The target is Peptidase M15A, from bacteria.

Target sequence: MSVYLSPNFTLQELIVSQTAARQGLRNLPGPGERVNLERLAKTVLQPLRDHVGRPVVITSGYRSLAVNRAVGGSSGSAHMSGLAADLHIPGMSVRQVMHTIKGLQLPFDQMIDEFGSWVHVGLSTGRNRHQILNARFVNGRAHYTELKL

Starting binder: MSVYEKMEEAMRKVREKYDVDKDAEAALDELEASFLRVLEESGIPEPVFRMLAEYGLNGFENTVEIYLRR

Co-folded model of the target and the binder:
């Protein structure tokens, strides 16, 4: 039975990890991360979903330390706190999604165009920076620059 | 075709080939093999292509959940 954090978002989809499933890693949020995922779903994901009227597909949500290391995530990743999700919306470009999030004035600490492929949106436990970034490959390494929408 | 377009094509083919309600593990295994092959052949560094493959597989699973089980 699915655990709904908001009308269209479940805990299950926000903790999805095929890396965890295939490598036998645990990917279970604790109570604090669970509260953060609920905040993310209610304040960002659900309002976005309500506005666009299309599925918002989560490609990564909560990551345990083990999962984060296995996928090459940063040591300070907001995913490990349940404060970030990576997503795309079928029928919309990454840039269209980012413009929509900004135009709706949804809260975010960081929003990133990840390689033209999906949107990373994260919250802070304190004040949000409203940082907007673009990630590109330069000589095989991720390079982050400020993006003006 | 770009790497992203090749991964999207693999997902579409798997959705057409499998009854994902009954064959989800086989569908995900085929997707994983396809994603890793596409990403390795592209020259993307290993930590990056593992993250891209994870996102594609997670996205496929969640798409199935959205349309078939929610």
């Amino acid at each position: 039975m699915s655990v709904y954090l908001s009308p269209n978002f479940t805990l299950q989809e926000l903790i999805v990890s095929q890396t965890a499933a295939r490598q036998g890693l645990r990917n279970l949020p604790g109570p604090g991360e669970r509260v953060n995922l609920e905040r993310l779903a209610k304040t960002v994901l659900q309002p976005l979903r309500d506005h666009v009227g299309r599925p918002v597909v989560i490609t990564s949500g909560y990551r345990s330390l083990a999962v984060n290391r296995a996928v090459g995530g940063s040591s300070g990743s907001a995913h490990m706190s349940g404060l970030a999700a990576d997503l795309h919306i079928p029928g919309m470009s990454v840039r269209q999604v980012m413009h929509t999030i900004k135009g709706l004035q949804l809260p975010f600490d960081q929003m990133i165009d990840e390689f033209g492929s999906w949107v990373h949106v994260g919250l802070s436990t304190g004040r949000n920076r409203h940082q907007i970034l673009n990630a590109r490959f330069v000589n095989g390494r991720a390079h982050y620059t400020e993006l003006k929408l | 075709m770009s790497v992203y377009e090749k991964m999207e094509e693999a997902m579409r083919k798997v959705r057409e080939k499998y009854d994902v309600d009954k064959d989800a593990e086989a569908a995900l295994d085929e997707l994983e093999a396809s994603f890793l092959r596409v990403l390795e052949e592209s020259g993307i560094p290993e930590p990056v292509f593992r993250m891209l493959a994870e996102y594609g597989l997670n996205g496929f699973e969640n798409t199935v959940e959205i349309y078939l089980r929610r």

All structures and binding outcomes here are computed predictions, not experimental measurements.

Q: Binder Ile66 rests against target Pro55. Is Ile66→Gln predicted to gain affinity?

A: No, predicted affinity falls, and the starting design stays. No reliable pose emerges; losing a nonpolar contact may be the cause.

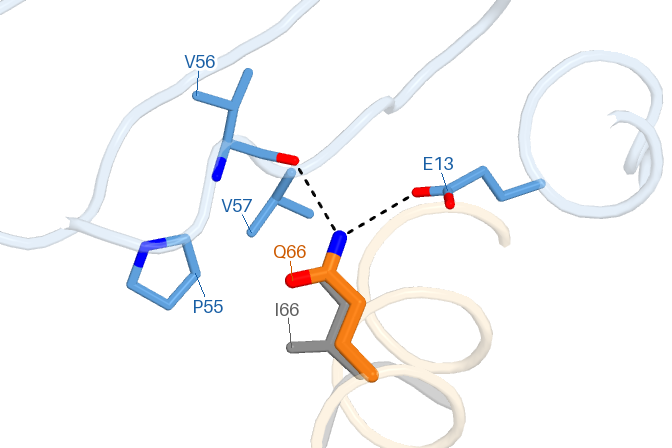
Ile66→Gln near target Pro55, with the old side chain gray, the new one orange and target residues blue. These views use one predicted model apiece and draw its polar contacts as dashes; the text goes by what most predictions agree on, which may be fewer bonds.

Q: Binder Glu54 hydrogen-bonds to target Ser17 and Thr19 and touches Val71. Is predicted binding preserved, improved or reduced after Glu54→Asp?

A: Improved, and Asp54 is kept. It bonds to the side chain and backbone of target Thr19. The shorter acid may hold these bonds with less loss of flexibility.

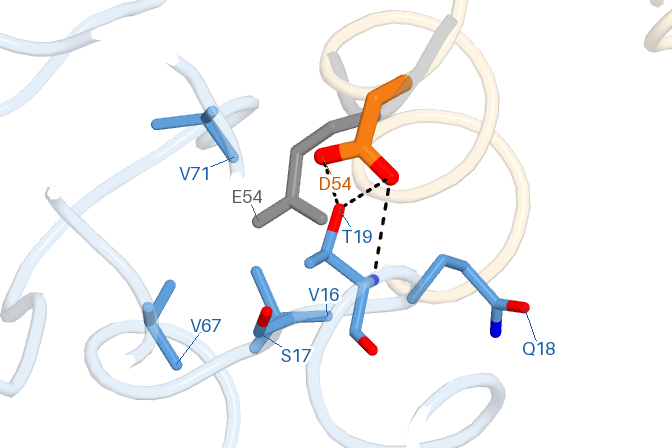
Glu54→Asp near target Ser17 and Thr19.

Q: Binder Asp29 pairs with target Arg22, Asp54 bonds to target Thr19, and Leu57 and Glu61 meet target Gln18. Is Asp29→Pro + Asp54→Phe + Leu57→Ile + Glu61→Asp tolerated?

A: No, predicted affinity drops sharply, with no dependable pose. Proline may disrupt the second helix, and phenylalanine cannot supply aspartate's hydrogen bonds.

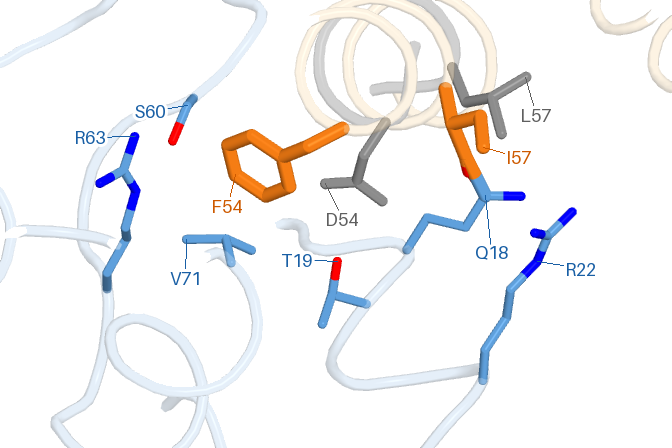
Asp54→Phe + Leu57→Ile near target Gln18 and Thr19.

Q: Binder Met7 has no steady target contact, while Asp54 holds target Thr19. Can I make Met7→Arg + Asp54→Leu and expect to keep binding?

A: No, predicted binding is far weaker and the pose uncertain. Another nonpolar residue at 54 suggests that this site needs a polar partner, though Arg7 could also disturb the fold.

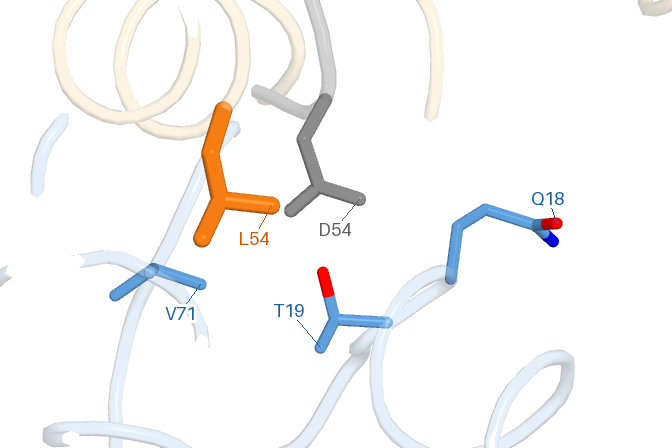
Asp54→Leu laid onto the earlier pose, near target Thr19.

Q: Binder Tyr55 lies against target Thr59 and Trp118; Met11 has no regular partner. Would you expect Met11→Leu + Tyr55→Trp to help engagement?

A: No, it is predicted to hinder it. Trp55 keeps both contacts and adds a hydrogen bond to target Thr59, so the contacts do not explain the loss.

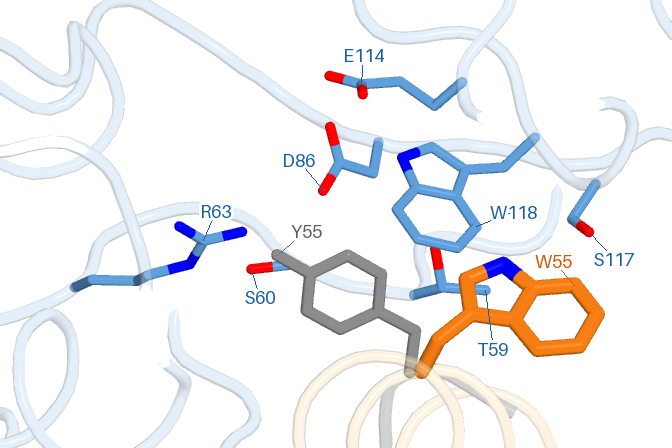
Tyr55→Trp near target Thr59 and Trp118.

Q: Binder Pro45, in a loop, touches target Gly140, and Ile66 touches target Pro55; Lys6 and Arg50 lack steady contacts. Should Lys6→Gln + Pro45→Arg + Arg50→Lys + Ile66→Gln count as a predicted gain in binding?

A: Yes, modelled binding gains, and all four carry forward. Gln6 hydrogen-bonds to target Arg22, Arg45 bonds to the backbone of target Gly140, and Lys50 meets target Val71. Gln66 bonds to target Glu13 and the Asn8 backbone.

The pose shifts, bringing binder Ala27 and Glu30 onto target Pro90 and breaking two salt bridges to target Arg22. Gln66 was unfavorable alone, so its effect seems to depend on context, and no single replacement can take the credit.

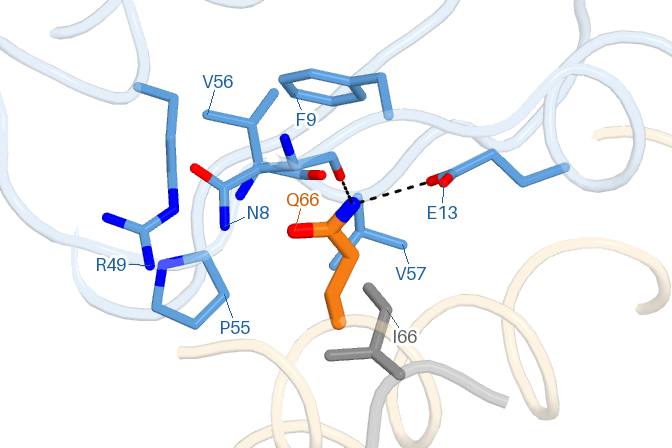
Ile66→Gln near target Asn8, Glu13 and Val56.

Q: Binder Leu31 contacts target His88, and Glu41 contacts target Phe137. Does Leu31→Arg + Glu41→Asp raise predicted affinity?

A: No, it lowers it greatly, leaving no convincing pose. Arginine may fit poorly where leucine packed, and aspartate may be too short to reach the target's phenyl ring.

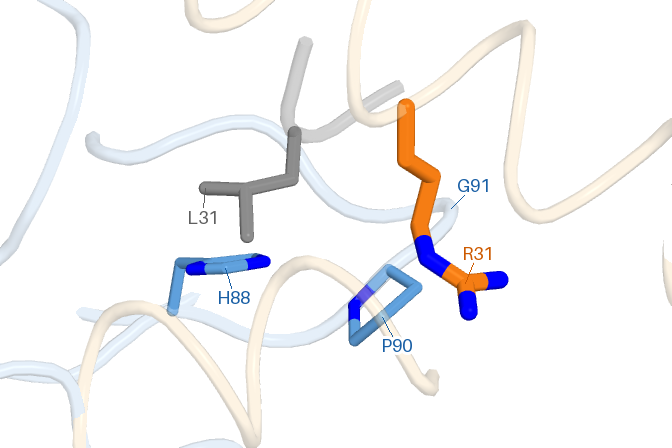
Leu31→Arg laid onto the earlier pose, near target His88.

Q: Binder Glu41 leans on target Phe137. Is modelled binding preserved, improved or reduced after Glu41→Gln?

A: Preserved, and the best design so far stands. Gln41 keeps the contact, suggesting that charge is dispensable here. Binder Arg45 loses its hydrogen bond but also its proximity to the like-charged target Arg141.

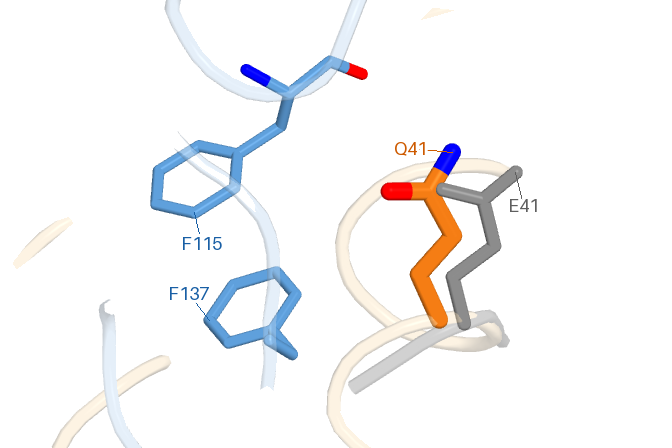
Glu41→Gln near target Phe115 and Phe137.

Q: Binder Glu30, Val38, Thr63 and Arg70 touch target Pro90, Phe115, Val57 and Pro55, respectively. Is Glu30→Tyr + Val38→Tyr + Thr63→Leu + Arg70→Lys tolerated?

A: No, much of the predicted affinity is lost, and the candidate cannot be placed reliably. Larger side chains at 30, 38 or 63 may crowd the interface.

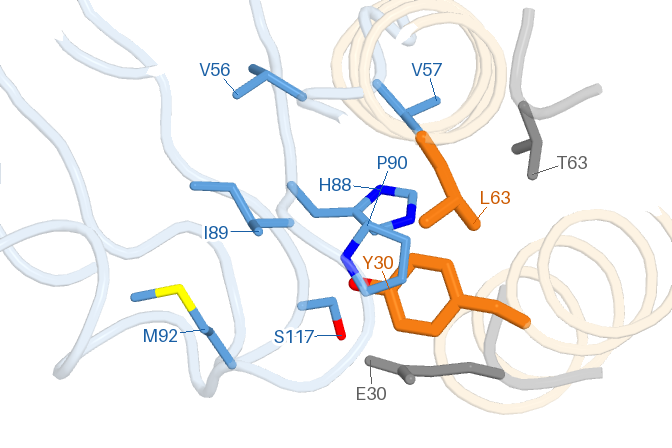
Glu30→Tyr + Thr63→Leu laid onto the earlier pose, near target Pro90 and Val57.

Q: Binder Asn62 hydrogen-bonds to the target backbone at Glu13 and Ile58. Can I make Asn62→Lys and expect binding to hold?

A: No, predicted binding falls steeply. Lys62 bonds to the target backbone at Glu13 and Val16, giving up Ile58. An amide both donates and accepts hydrogen bonds, whereas lysine only donates, which probably makes it a poorer bridge.

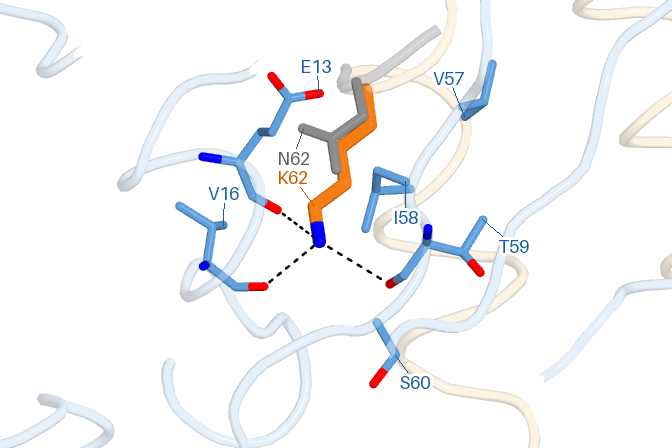
Asn62→Lys near target Glu13, Val16 and Ile58.

Q: Binder Glu9 forms a salt bridge with target Arg22, and Ser34 hydrogen-bonds to target Ser117. Would you expect Glu9→Pro + Ser34→Asp to aid engagement?

A: No, it is predicted to hinder it severely, with no trustworthy pose. Proline removes the charge and may kink the first helix, while Asp34 may be costly to bury.

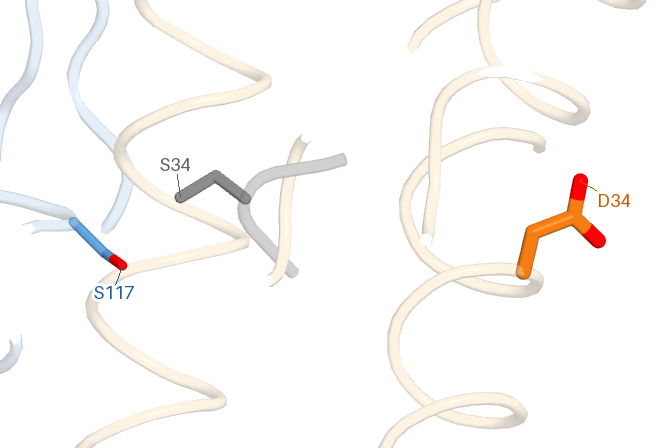
Ser34→Asp laid onto the earlier pose, near target Ser117.

Q: Binder Leu57 sits against target Gln18; Phe35 makes no lasting target contact. Is Phe35→Met + Leu57→Val a predicted gain-of-binding candidate?

A: Yes, computed binding gains, and both are kept. Val57 still meets target Gln18, and Met35 has no steady partner. Binder Tyr55 gains contact with target Asp86 and loses a bond to the backbone of target Ser117. Subtle repacking may be responsible, but the contacts give no clear reason.

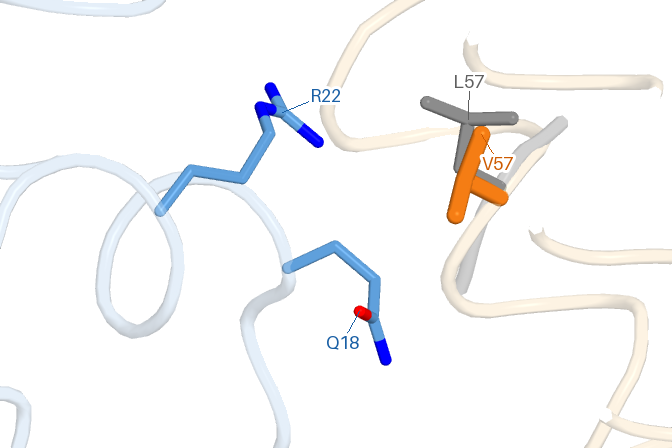
Leu57→Val near target Gln18 and Arg22.

Q: Binder Ser34 bonds to target Ser117, while loop residue Gly43 has no steady contact. Does Ser34→Ala + Gly43→Asp increase predicted affinity?

A: No, it reduces it. Ala34 only grazes target Ser117, as Asp43 does target Gly140. The missing hydroxyl or a less flexible loop could account for this.

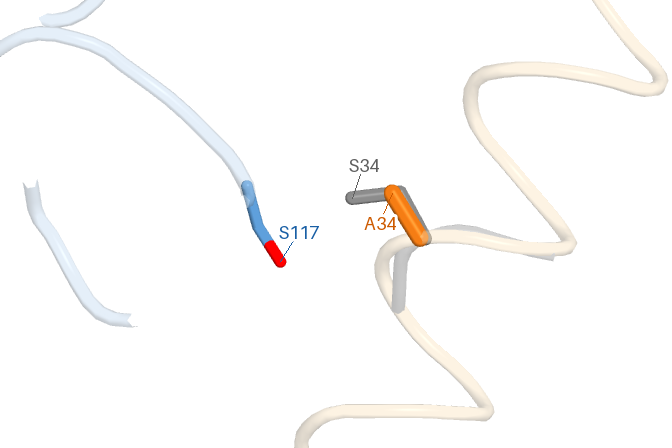
Ser34→Ala near target Ser117.

Q: Binder Val48 presses on target Phe137; Ala33 lacks a regular partner. Is predicted binding preserved, improved or reduced after Ala33→Glu + Val48→Thr?

A: Preserved, and neither is adopted. Glu33 finds no steady contact, and Thr48 just brushes target Phe137, suggesting that close packing at 48 is not essential.

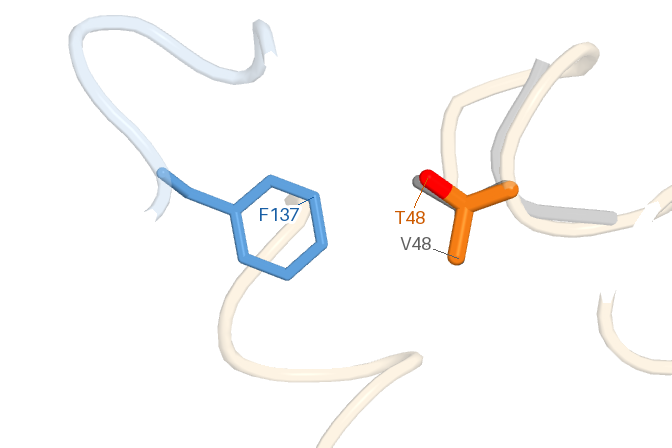
Val48→Thr near target Phe137.

Q: Binder Phe49 and Glu65, in the third helix, have no steady target contacts. Is Phe49→Pro + Glu65→Leu tolerated?

A: Yes, predicted affinity even improves, and both carry forward. Pro49 makes no lasting contact and Leu65 skims target Glu13. Binder Pro47 now meets target Gly72, while Tyr55 leaves target Asp86. Proline is often accommodated near a helix's start and may set the neighboring loop, though its effect is not isolated.

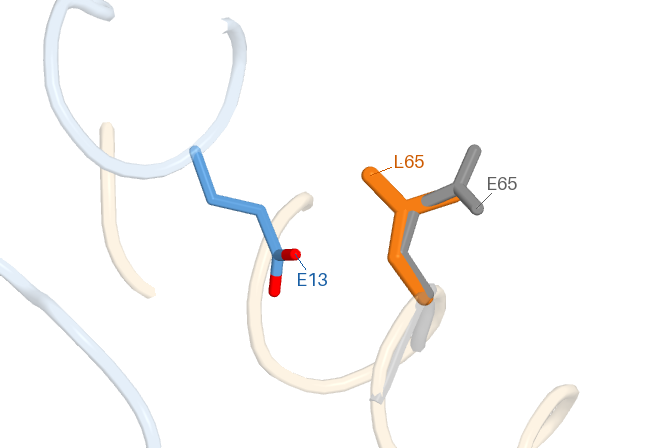
Glu65→Leu near target Glu13.

Q: Binder Arg45 touches target Gly140, and Thr63 touches target Val57. Can I make Arg45→Pro + Thr63→Ile without expecting weaker binding?

A: No, predicted binding drops heavily, and the pose is unresolved. Earlier designs accommodated Pro45, so suspicion falls on the bulkier Ile63, although proline may suit the loop less now.

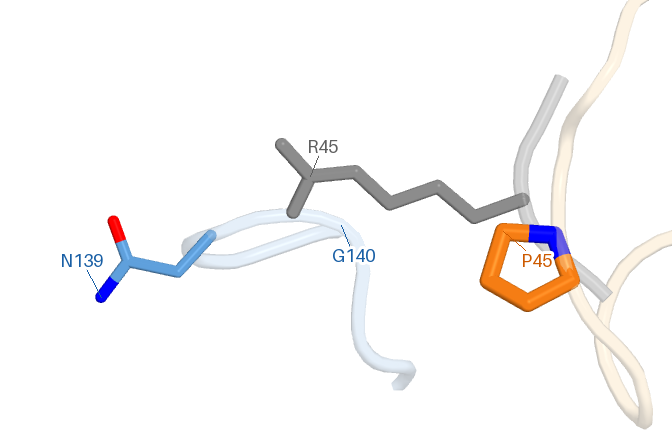
Arg45→Pro laid onto the earlier pose, near target Asn139 and Gly140.

Q: Binder Gln6 bonds to target Arg22 and Glu30 to the backbone of target Gly91. Leu31 meets target His88, and Val38 meets target Phe115 and Phe137. Would you expect Gln6→Arg + Glu30→Tyr + Leu31→Phe + Val38→Thr to help?

A: No, modelled engagement is far poorer. Arg6 puts a positive charge beside target Arg22, Tyr30 loses the backbone bond, and Thr38 trades its aromatic neighbors for a bond to target Ser117. These changes plausibly outweigh new contacts such as Phe31 with target Thr59.

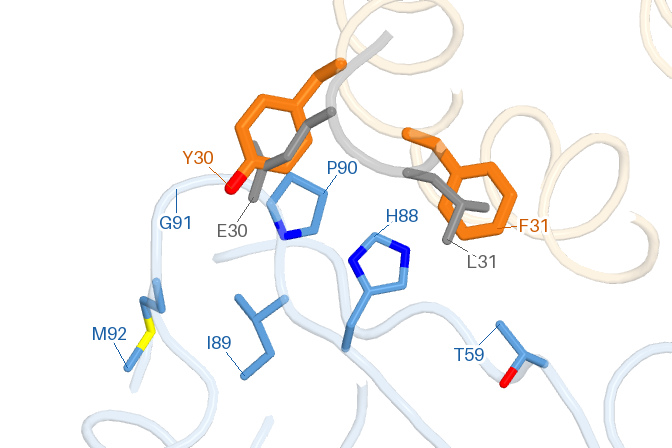
Glu30→Tyr + Leu31→Phe near target Thr59, His88 and Pro90.

The best design overall carries Lys6→Gln + Phe35→Met + Pro45→Arg + Phe49→Pro + Arg50→Lys + Glu54→Asp + Leu57→Val + Glu65→Leu + Ile66→Gln. It is predicted to bind far better than the start, with a confidently modelled interface.

Final binder: MSVYEQMEEAMRKVREKYDVDKDAEAALDELEASMLRVLEESGIREPVPKMLADYGVNGFENTVLQYLRR

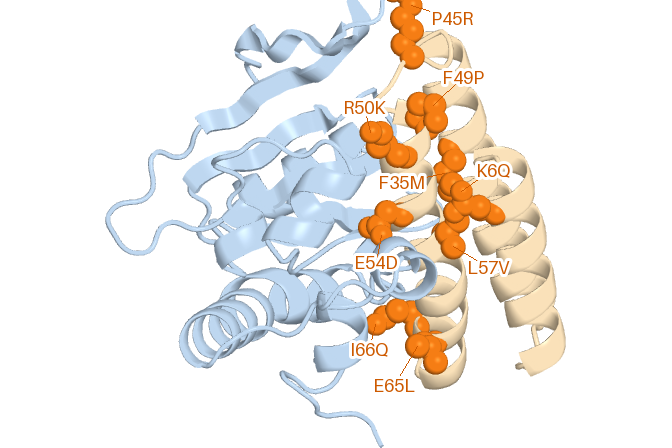
The final complex, with the target pale blue, the binder pale orange and side chains that differ from the start as orange spheres.

The predictions favor a binder whose third helix offers compact polar side chains: Asp54 for target Ser17 and Thr19, and Asn58 and Asn62 for the target backbone. Single replacements support Asp54 and Asn62, while Gln66 extends this network only alongside other changes. Nonpolar and aromatic packing completes the interface, with Met51, Leu52 and Tyr55 on target Trp118, Val38 on target Phe115 and Phe137, and Leu31 on target His88. Binder positions 41 and 48 appear to accept similarly sized alternatives.

The predictions disfavor lysine at binder position 62. Less certainly, because these came in combinations, they also disfavor nonpolar residues at 54, extra bulk at 55 or 63, replacing Leu31, Ser34 or Val38, positive charge facing target Arg22, and proline within a helix beyond its first turn.